The starting design was a 64-residue minibinder modelled against an Asp23 family protein from Pseudonocardiaceae.

Target sequence: MAPPARPTDHPPDRLSATADAVGAAVLGHPAVVRLDGGAFGTVATHLPGRRVVGVQLGGPGDTVTVSVVLALGAAIPEVGDQLRERVRAVAGPVPVDVHVNDVEPLPVESPPTEPVPVRAPPREPP

Starting binder sequence: GPRVYRNRFSIIFSDDGRITIRALYFKNEEEEREVREQMREIVRQIRRKGKPYIIEPAPDYPPP

All structures and binding outcomes described here were computed, and none was measured experimentally.

The binder's first strand paired with a target strand, with backbone hydrogen bonds from binder Ile11 and Phe13 to target Val100 and Val98. The Phe13 ring lay against target Ile76, Pro77 and Val100. On either side of the strand, binder Arg8 formed a salt bridge with target Asp102, and binder Asp15 with target Arg84 and Arg88. From the binder's helix, Gln45 hydrogen-bonded to the target backbone, while binder Lys49 and Lys51 paired with target Glu78 and Asp81. Each variant was built on and compared with the baseline, the best design up to that point.

## Variant 1

The swap p.Asn7Glu gave a predicted loss. Glutamate still touched target Ala39 and Asn101, but placed a negative charge near target Asp36, suggesting repulsion at this binder loop.

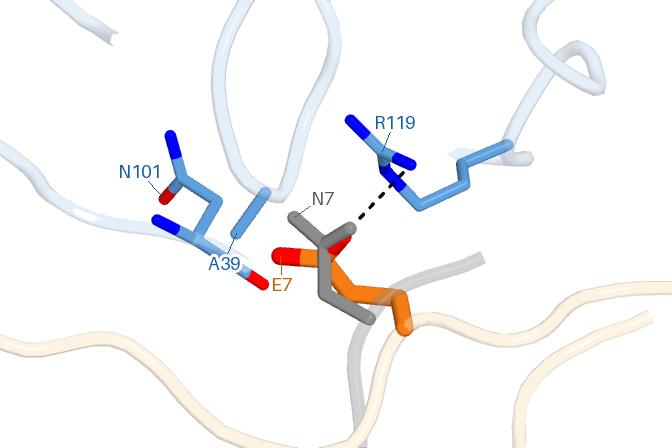
The p.Asn7Glu swap near target Ala39 and Asn101, with the old binder overlaid on the new pose (old side chain gray, new orange, target residues blue). In every panel, a dashed line is a polar contact in that particular model; the text counts only contacts that most of the models share.

## Variant 2

The pair p.Ile12Val + p.Phe13Tyr underperformed in silico. Valine kept the strand's contact with target His99. Tyrosine gained a hydrogen bond to target Asp81 but left target Ile76 and Val100, possibly a poor exchange for nonpolar packing, although neither swap was isolated.

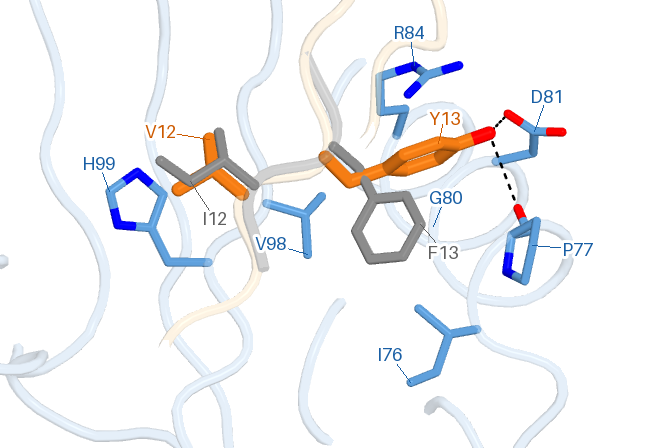
The p.Ile12Val + p.Phe13Tyr swaps with target Ile76, Pro77, Asp81 and His99.

## Variant 3

The combination p.Ile12Val + p.Ser14Lys came out ahead in the prediction and became the baseline. Valine again lay against target His99. Serine's backbone hydrogen bond to target Arg84 gave way to lysine's packing and salt bridge with target Asp97. This charge pair plausibly helped, but the swaps' contributions were not separated.

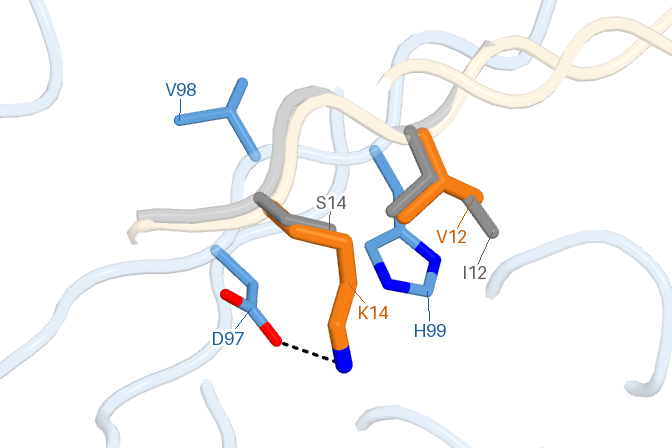
The p.Ile12Val + p.Ser14Lys swaps beside target Asp97, Val98 and His99.

## Variant 4

With p.Phe13Trp, the design was a poorer predicted binder. The larger ring reached target Gly80 and Val98 but left Val100, and binder Gln45 lost its hydrogen bond to target Ala74. The site appeared to fit phenylalanine better.

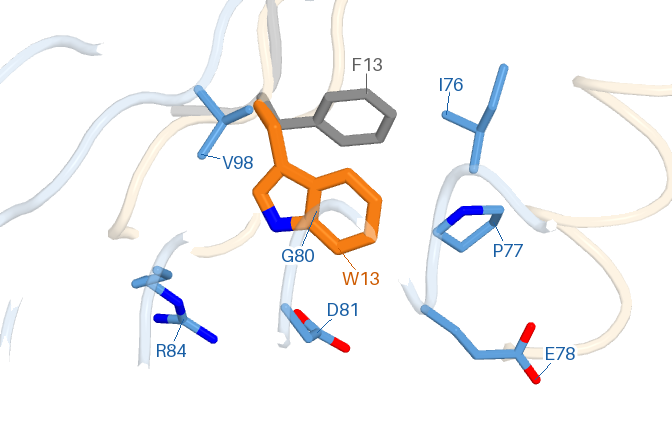
The p.Phe13Trp swap among target Ile76, Pro77, Gly80 and Val98.

## Variant 5

The helix swap p.Gln45Val produced a large predicted loss. Glutamine had hydrogen-bonded to the backbone of target Ala74 and Ile76, whereas the short, nonpolar valine only touched target Pro77. Losing those bonds probably loosened the helix's hold.

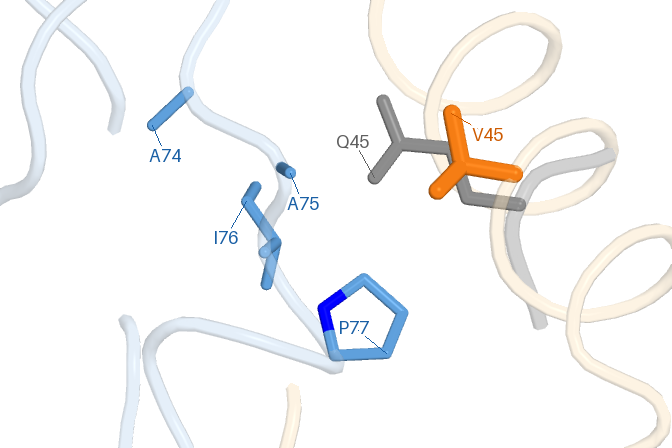
The p.Gln45Val swap beside target Ala74 through Pro77.

## Variant 6

The calculation disfavored p.Val12Thr + p.Arg40Glu. Threonine still met target His99, and binder helix position 40 had no persistent target contact with either residue. The contacts therefore left the loss unexplained.

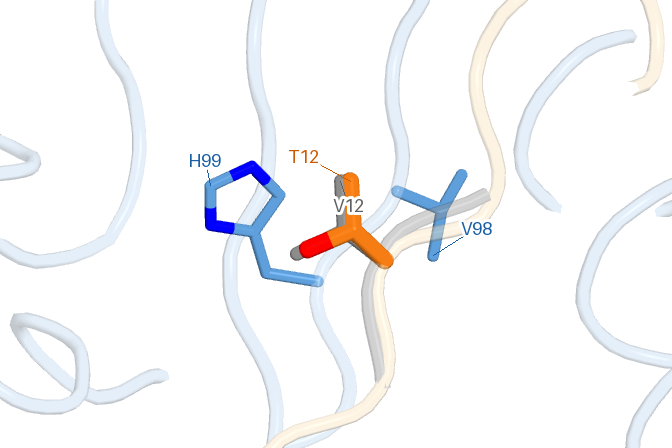
The p.Val12Thr swap with target Val98 and His99.

## Variant 7

The strand swaps p.Ile11Val + p.Val12Ile came out behind in the prediction. The backbone bond to target Val100 and packing against target His99 both survived. Elsewhere, binder Asn7 lost a hydrogen bond to target Gly38 and binder Pro62 left target Phe40, but neither change could be assigned to one swap.

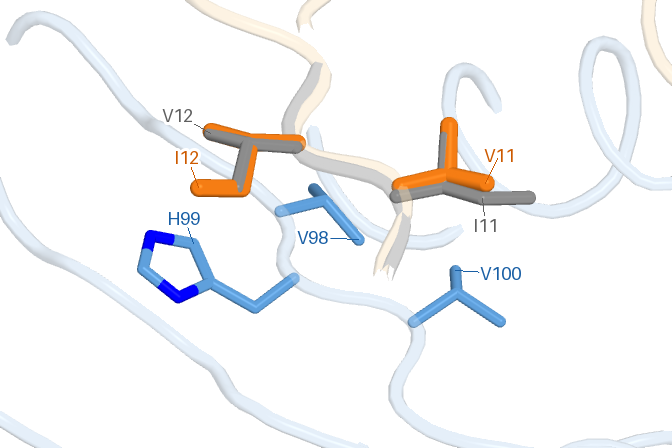
The p.Ile11Val + p.Val12Ile swaps alongside target Val98, His99 and Val100.

## Variant 8

The helix swap p.Gln38His gave a predicted gain and was carried forward. Like glutamine, histidine rested against target Val103, perhaps fitting it better with its flat ring. Binder Asn7 also moved its hydrogen bond from the backbone of target Gly38 to Ala39, which binder Leu24 now touched, so the benefit may have been indirect.

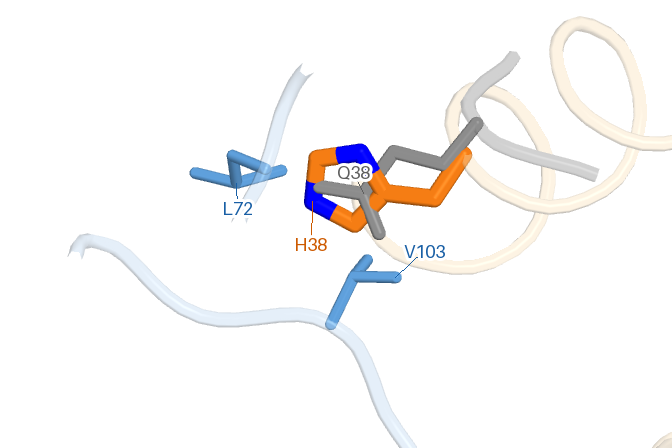
The p.Gln38His swap near target Leu72 and Val103.

## Variant 9

On its own, p.Ile11Val outperformed the baseline in silico and was retained. The smaller residue kept the backbone hydrogen bond to target Val100, and no contact change explained the gain. This pointed toward p.Val12Ile as the liability in variant 7, although the baseline had since changed.

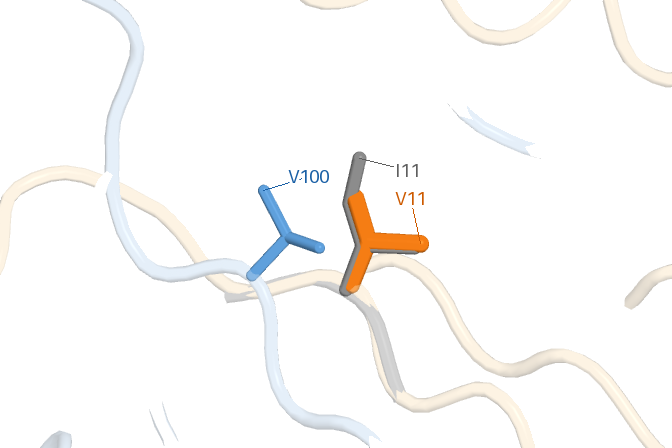
The p.Ile11Val swap beside target Val100.

## Variant 10

The loop swap p.Asn7Pro was disfavored by the calculation. In this baseline, asparagine hydrogen-bonded to target Asp36 and touched target Asn101. Proline added contact with target Ala39 but could not donate that hydrogen bond, a likely cost.

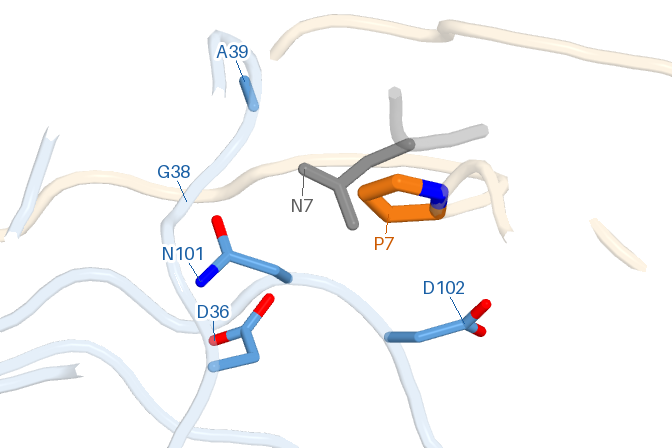
The p.Asn7Pro swap with target Asp36, Ala39 and Asn101.

## Variant 11

The swap p.Phe26Trp left the prediction essentially unchanged and was not kept. Neither ring engaged the target consistently from this loop, and a new contact between binder Arg6 and target Gly41 brought no evident benefit.

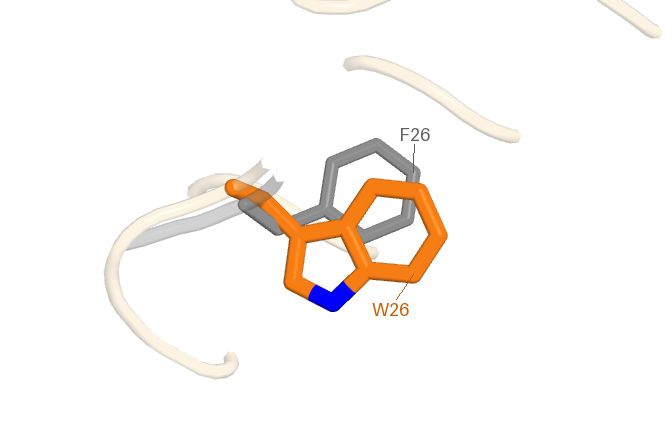
The p.Phe26Trp swap, with no target residue near enough to be drawn.

## Variant 12

Introducing p.Val12Tyr made a poorer predicted binder. Both side chains lay against target His99, so the contacts offered no clear cause. Compact, branched valine may simply have suited this strand position better than a bulky ring.

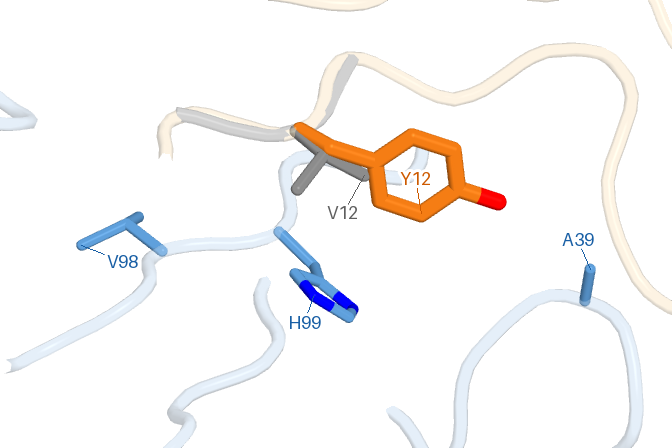
The p.Val12Tyr swap near target Ala39, Val98 and His99.

## Variant 13

Together, p.His38Leu + p.Lys49Arg underperformed in silico. Leucine preserved the helix's contact with target Val103. Arginine paired with target Asp81 instead of Glu78, and binder Lys51 lost its own bridge to Asp81. Competition for that carboxylate may have contributed, though leucine's effect was not isolated.

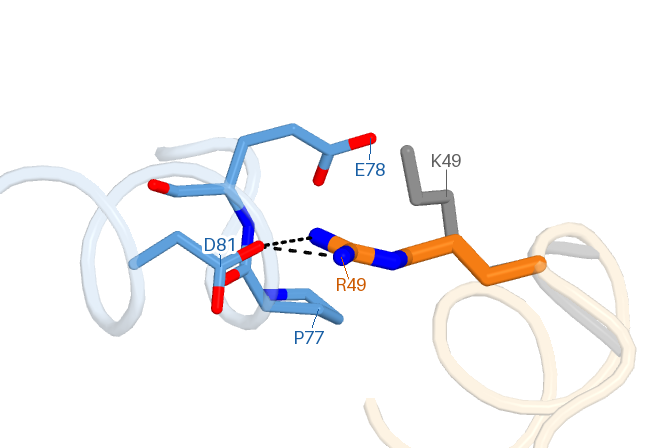
The p.Lys49Arg swap with target Pro77, Glu78 and Asp81.

## Variant 14

The swap p.Arg36Phe came out about level in the prediction, and the baseline stood. This helix position made no lasting target contact before or after, consistent with its tolerance of very different chemistry.

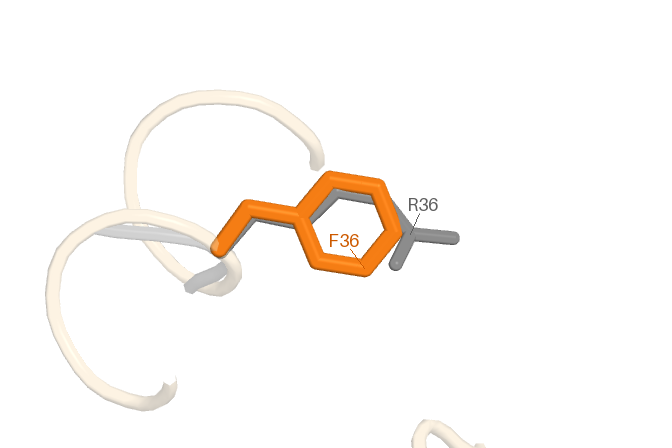
The p.Arg36Phe swap, with no target residue within drawing range.

## Variant 15

The pair p.Asn7Pro + p.Ile46Leu was roughly neutral in the calculation and was not adopted. Proline again removed the hydrogen bond to target Asp36, and binder Lys51 lost its bridge to target Asp81. On the helix, leucine settled against target Pro77, which isoleucine had only grazed, possibly offsetting those losses.

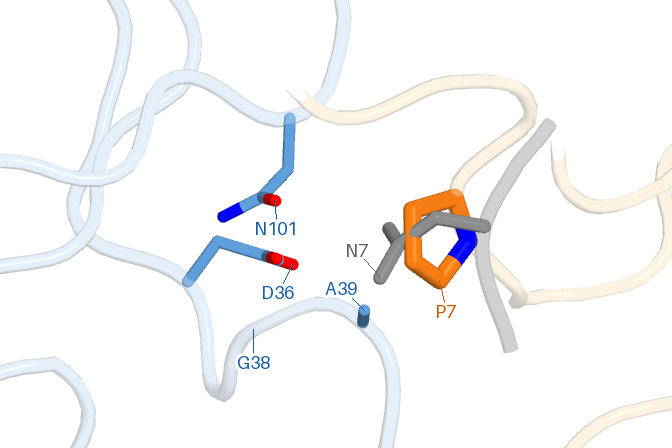
The p.Asn7Pro swap beside target Asp36, Gly38, Ala39 and Asn101.

## Variant 16

With p.Gln45Phe, the design fell far behind in the prediction. The ring touched target Ala75 and Pro77 but could not replace glutamine's hydrogen bonds, and added contacts from binder Arg8 to target Asp102 and Val103 did not compensate. As with valine, loss of the amide was the likely cause.

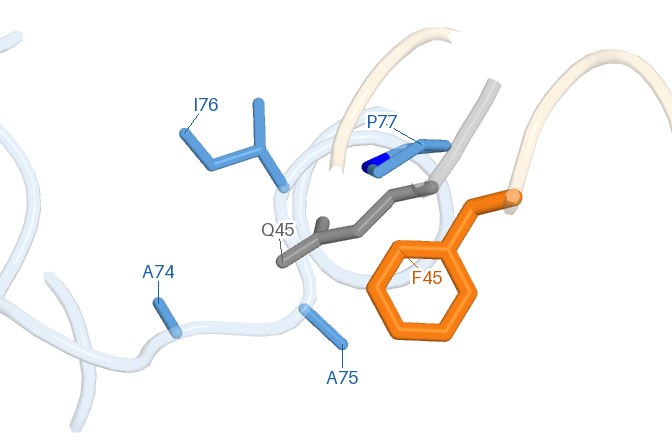
The p.Gln45Phe swap alongside target Ala74 through Pro77.

## Variant 17

The calculation strongly disfavored p.Arg8Glu + p.His38Asn. Reversing the loop residue's charge removed its salt bridge to target Asp102 and left it just brushing target Ala39, while asparagine still met target Val103. Binder Lys51 also lost its bridge to target Asp81. The broken charge pairs were a plausible cause, but neither swap was tested alone.

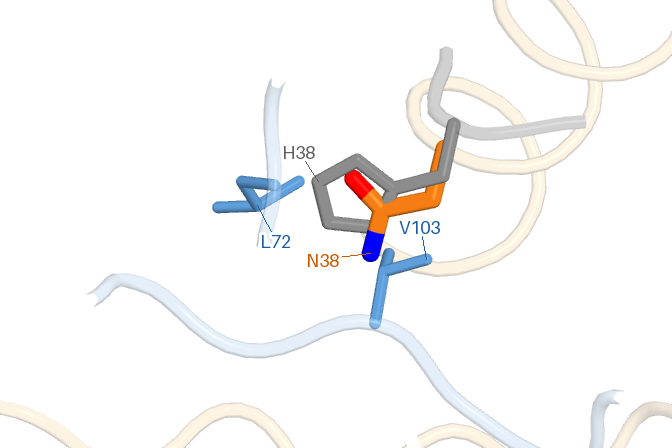
The p.His38Asn swap near target Leu72 and Val103.

## Variant 18

The swaps p.Val12Thr + p.Lys49Ala led to a large predicted loss. Threonine stayed against target His99, but alanine gave up lysine's packing on target Pro77 and Glu78 and its salt bridge to the latter. That probably mattered, although threonine, also present in the disfavored variant 6, may have shared the cost.

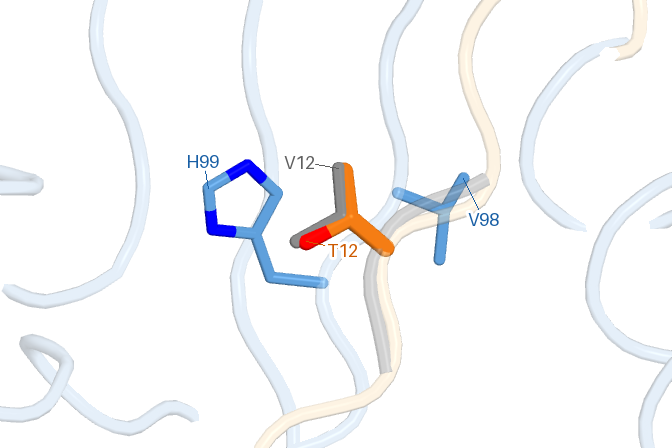
The p.Val12Thr swap beside target Val98 and His99.

## The final design and what the predictions favored

The best design was variant 9, carrying p.Ile11Val + p.Ile12Val + p.Ser14Lys + p.Gln38His. It was a far better predicted binder than the starting design, and its interface was modelled with confidence.

Final binder sequence: GPRVYRNRFSVVFKDDGRITIRALYFKNEEEEREVREHMREIVRQIRRKGKPYIIEPAPDYPPP

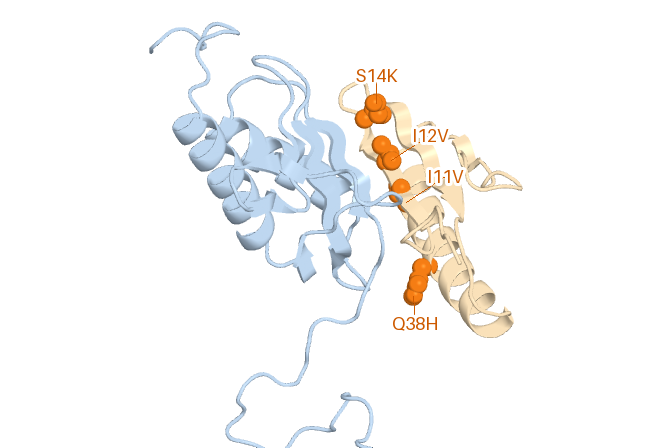
The whole final complex, with the target pale blue, the binder pale orange and side chains that differ from the start as orange spheres.

The predictions favored a binder strand paired with target Val98 and Val100, bearing compact valines at binder positions 11 and 12 and phenylalanine at 13 against target Ile76, Pro77 and Val100. On the binder helix, they favored histidine at 38 against target Val103 and, especially, glutamine at 45 bonding to the backbone of target Ala74 and Ile76. Binder Asn7 supplied a neutral hydrogen-bond partner for target Asp36.

Complementary charges surrounded this core: binder Arg8, Lys14, Lys49 and Lys51 met target Asp102, Asp97, Glu78 and Asp81, respectively, and binder Asp15 met target Arg84 and Arg88. Binder Asp15 and Lys51 were never varied, so their value was inferred from contacts alone.

In the binder, the calculations argued against nonpolar replacements at position 45, larger rings at 12 or 13, and glutamate or an uncompensated proline at 7. Combinations that removed the positive charge at 8 or 49 were strongly disfavored, and aromatic swaps away from the interface, at 26 and 36, offered no predicted gain.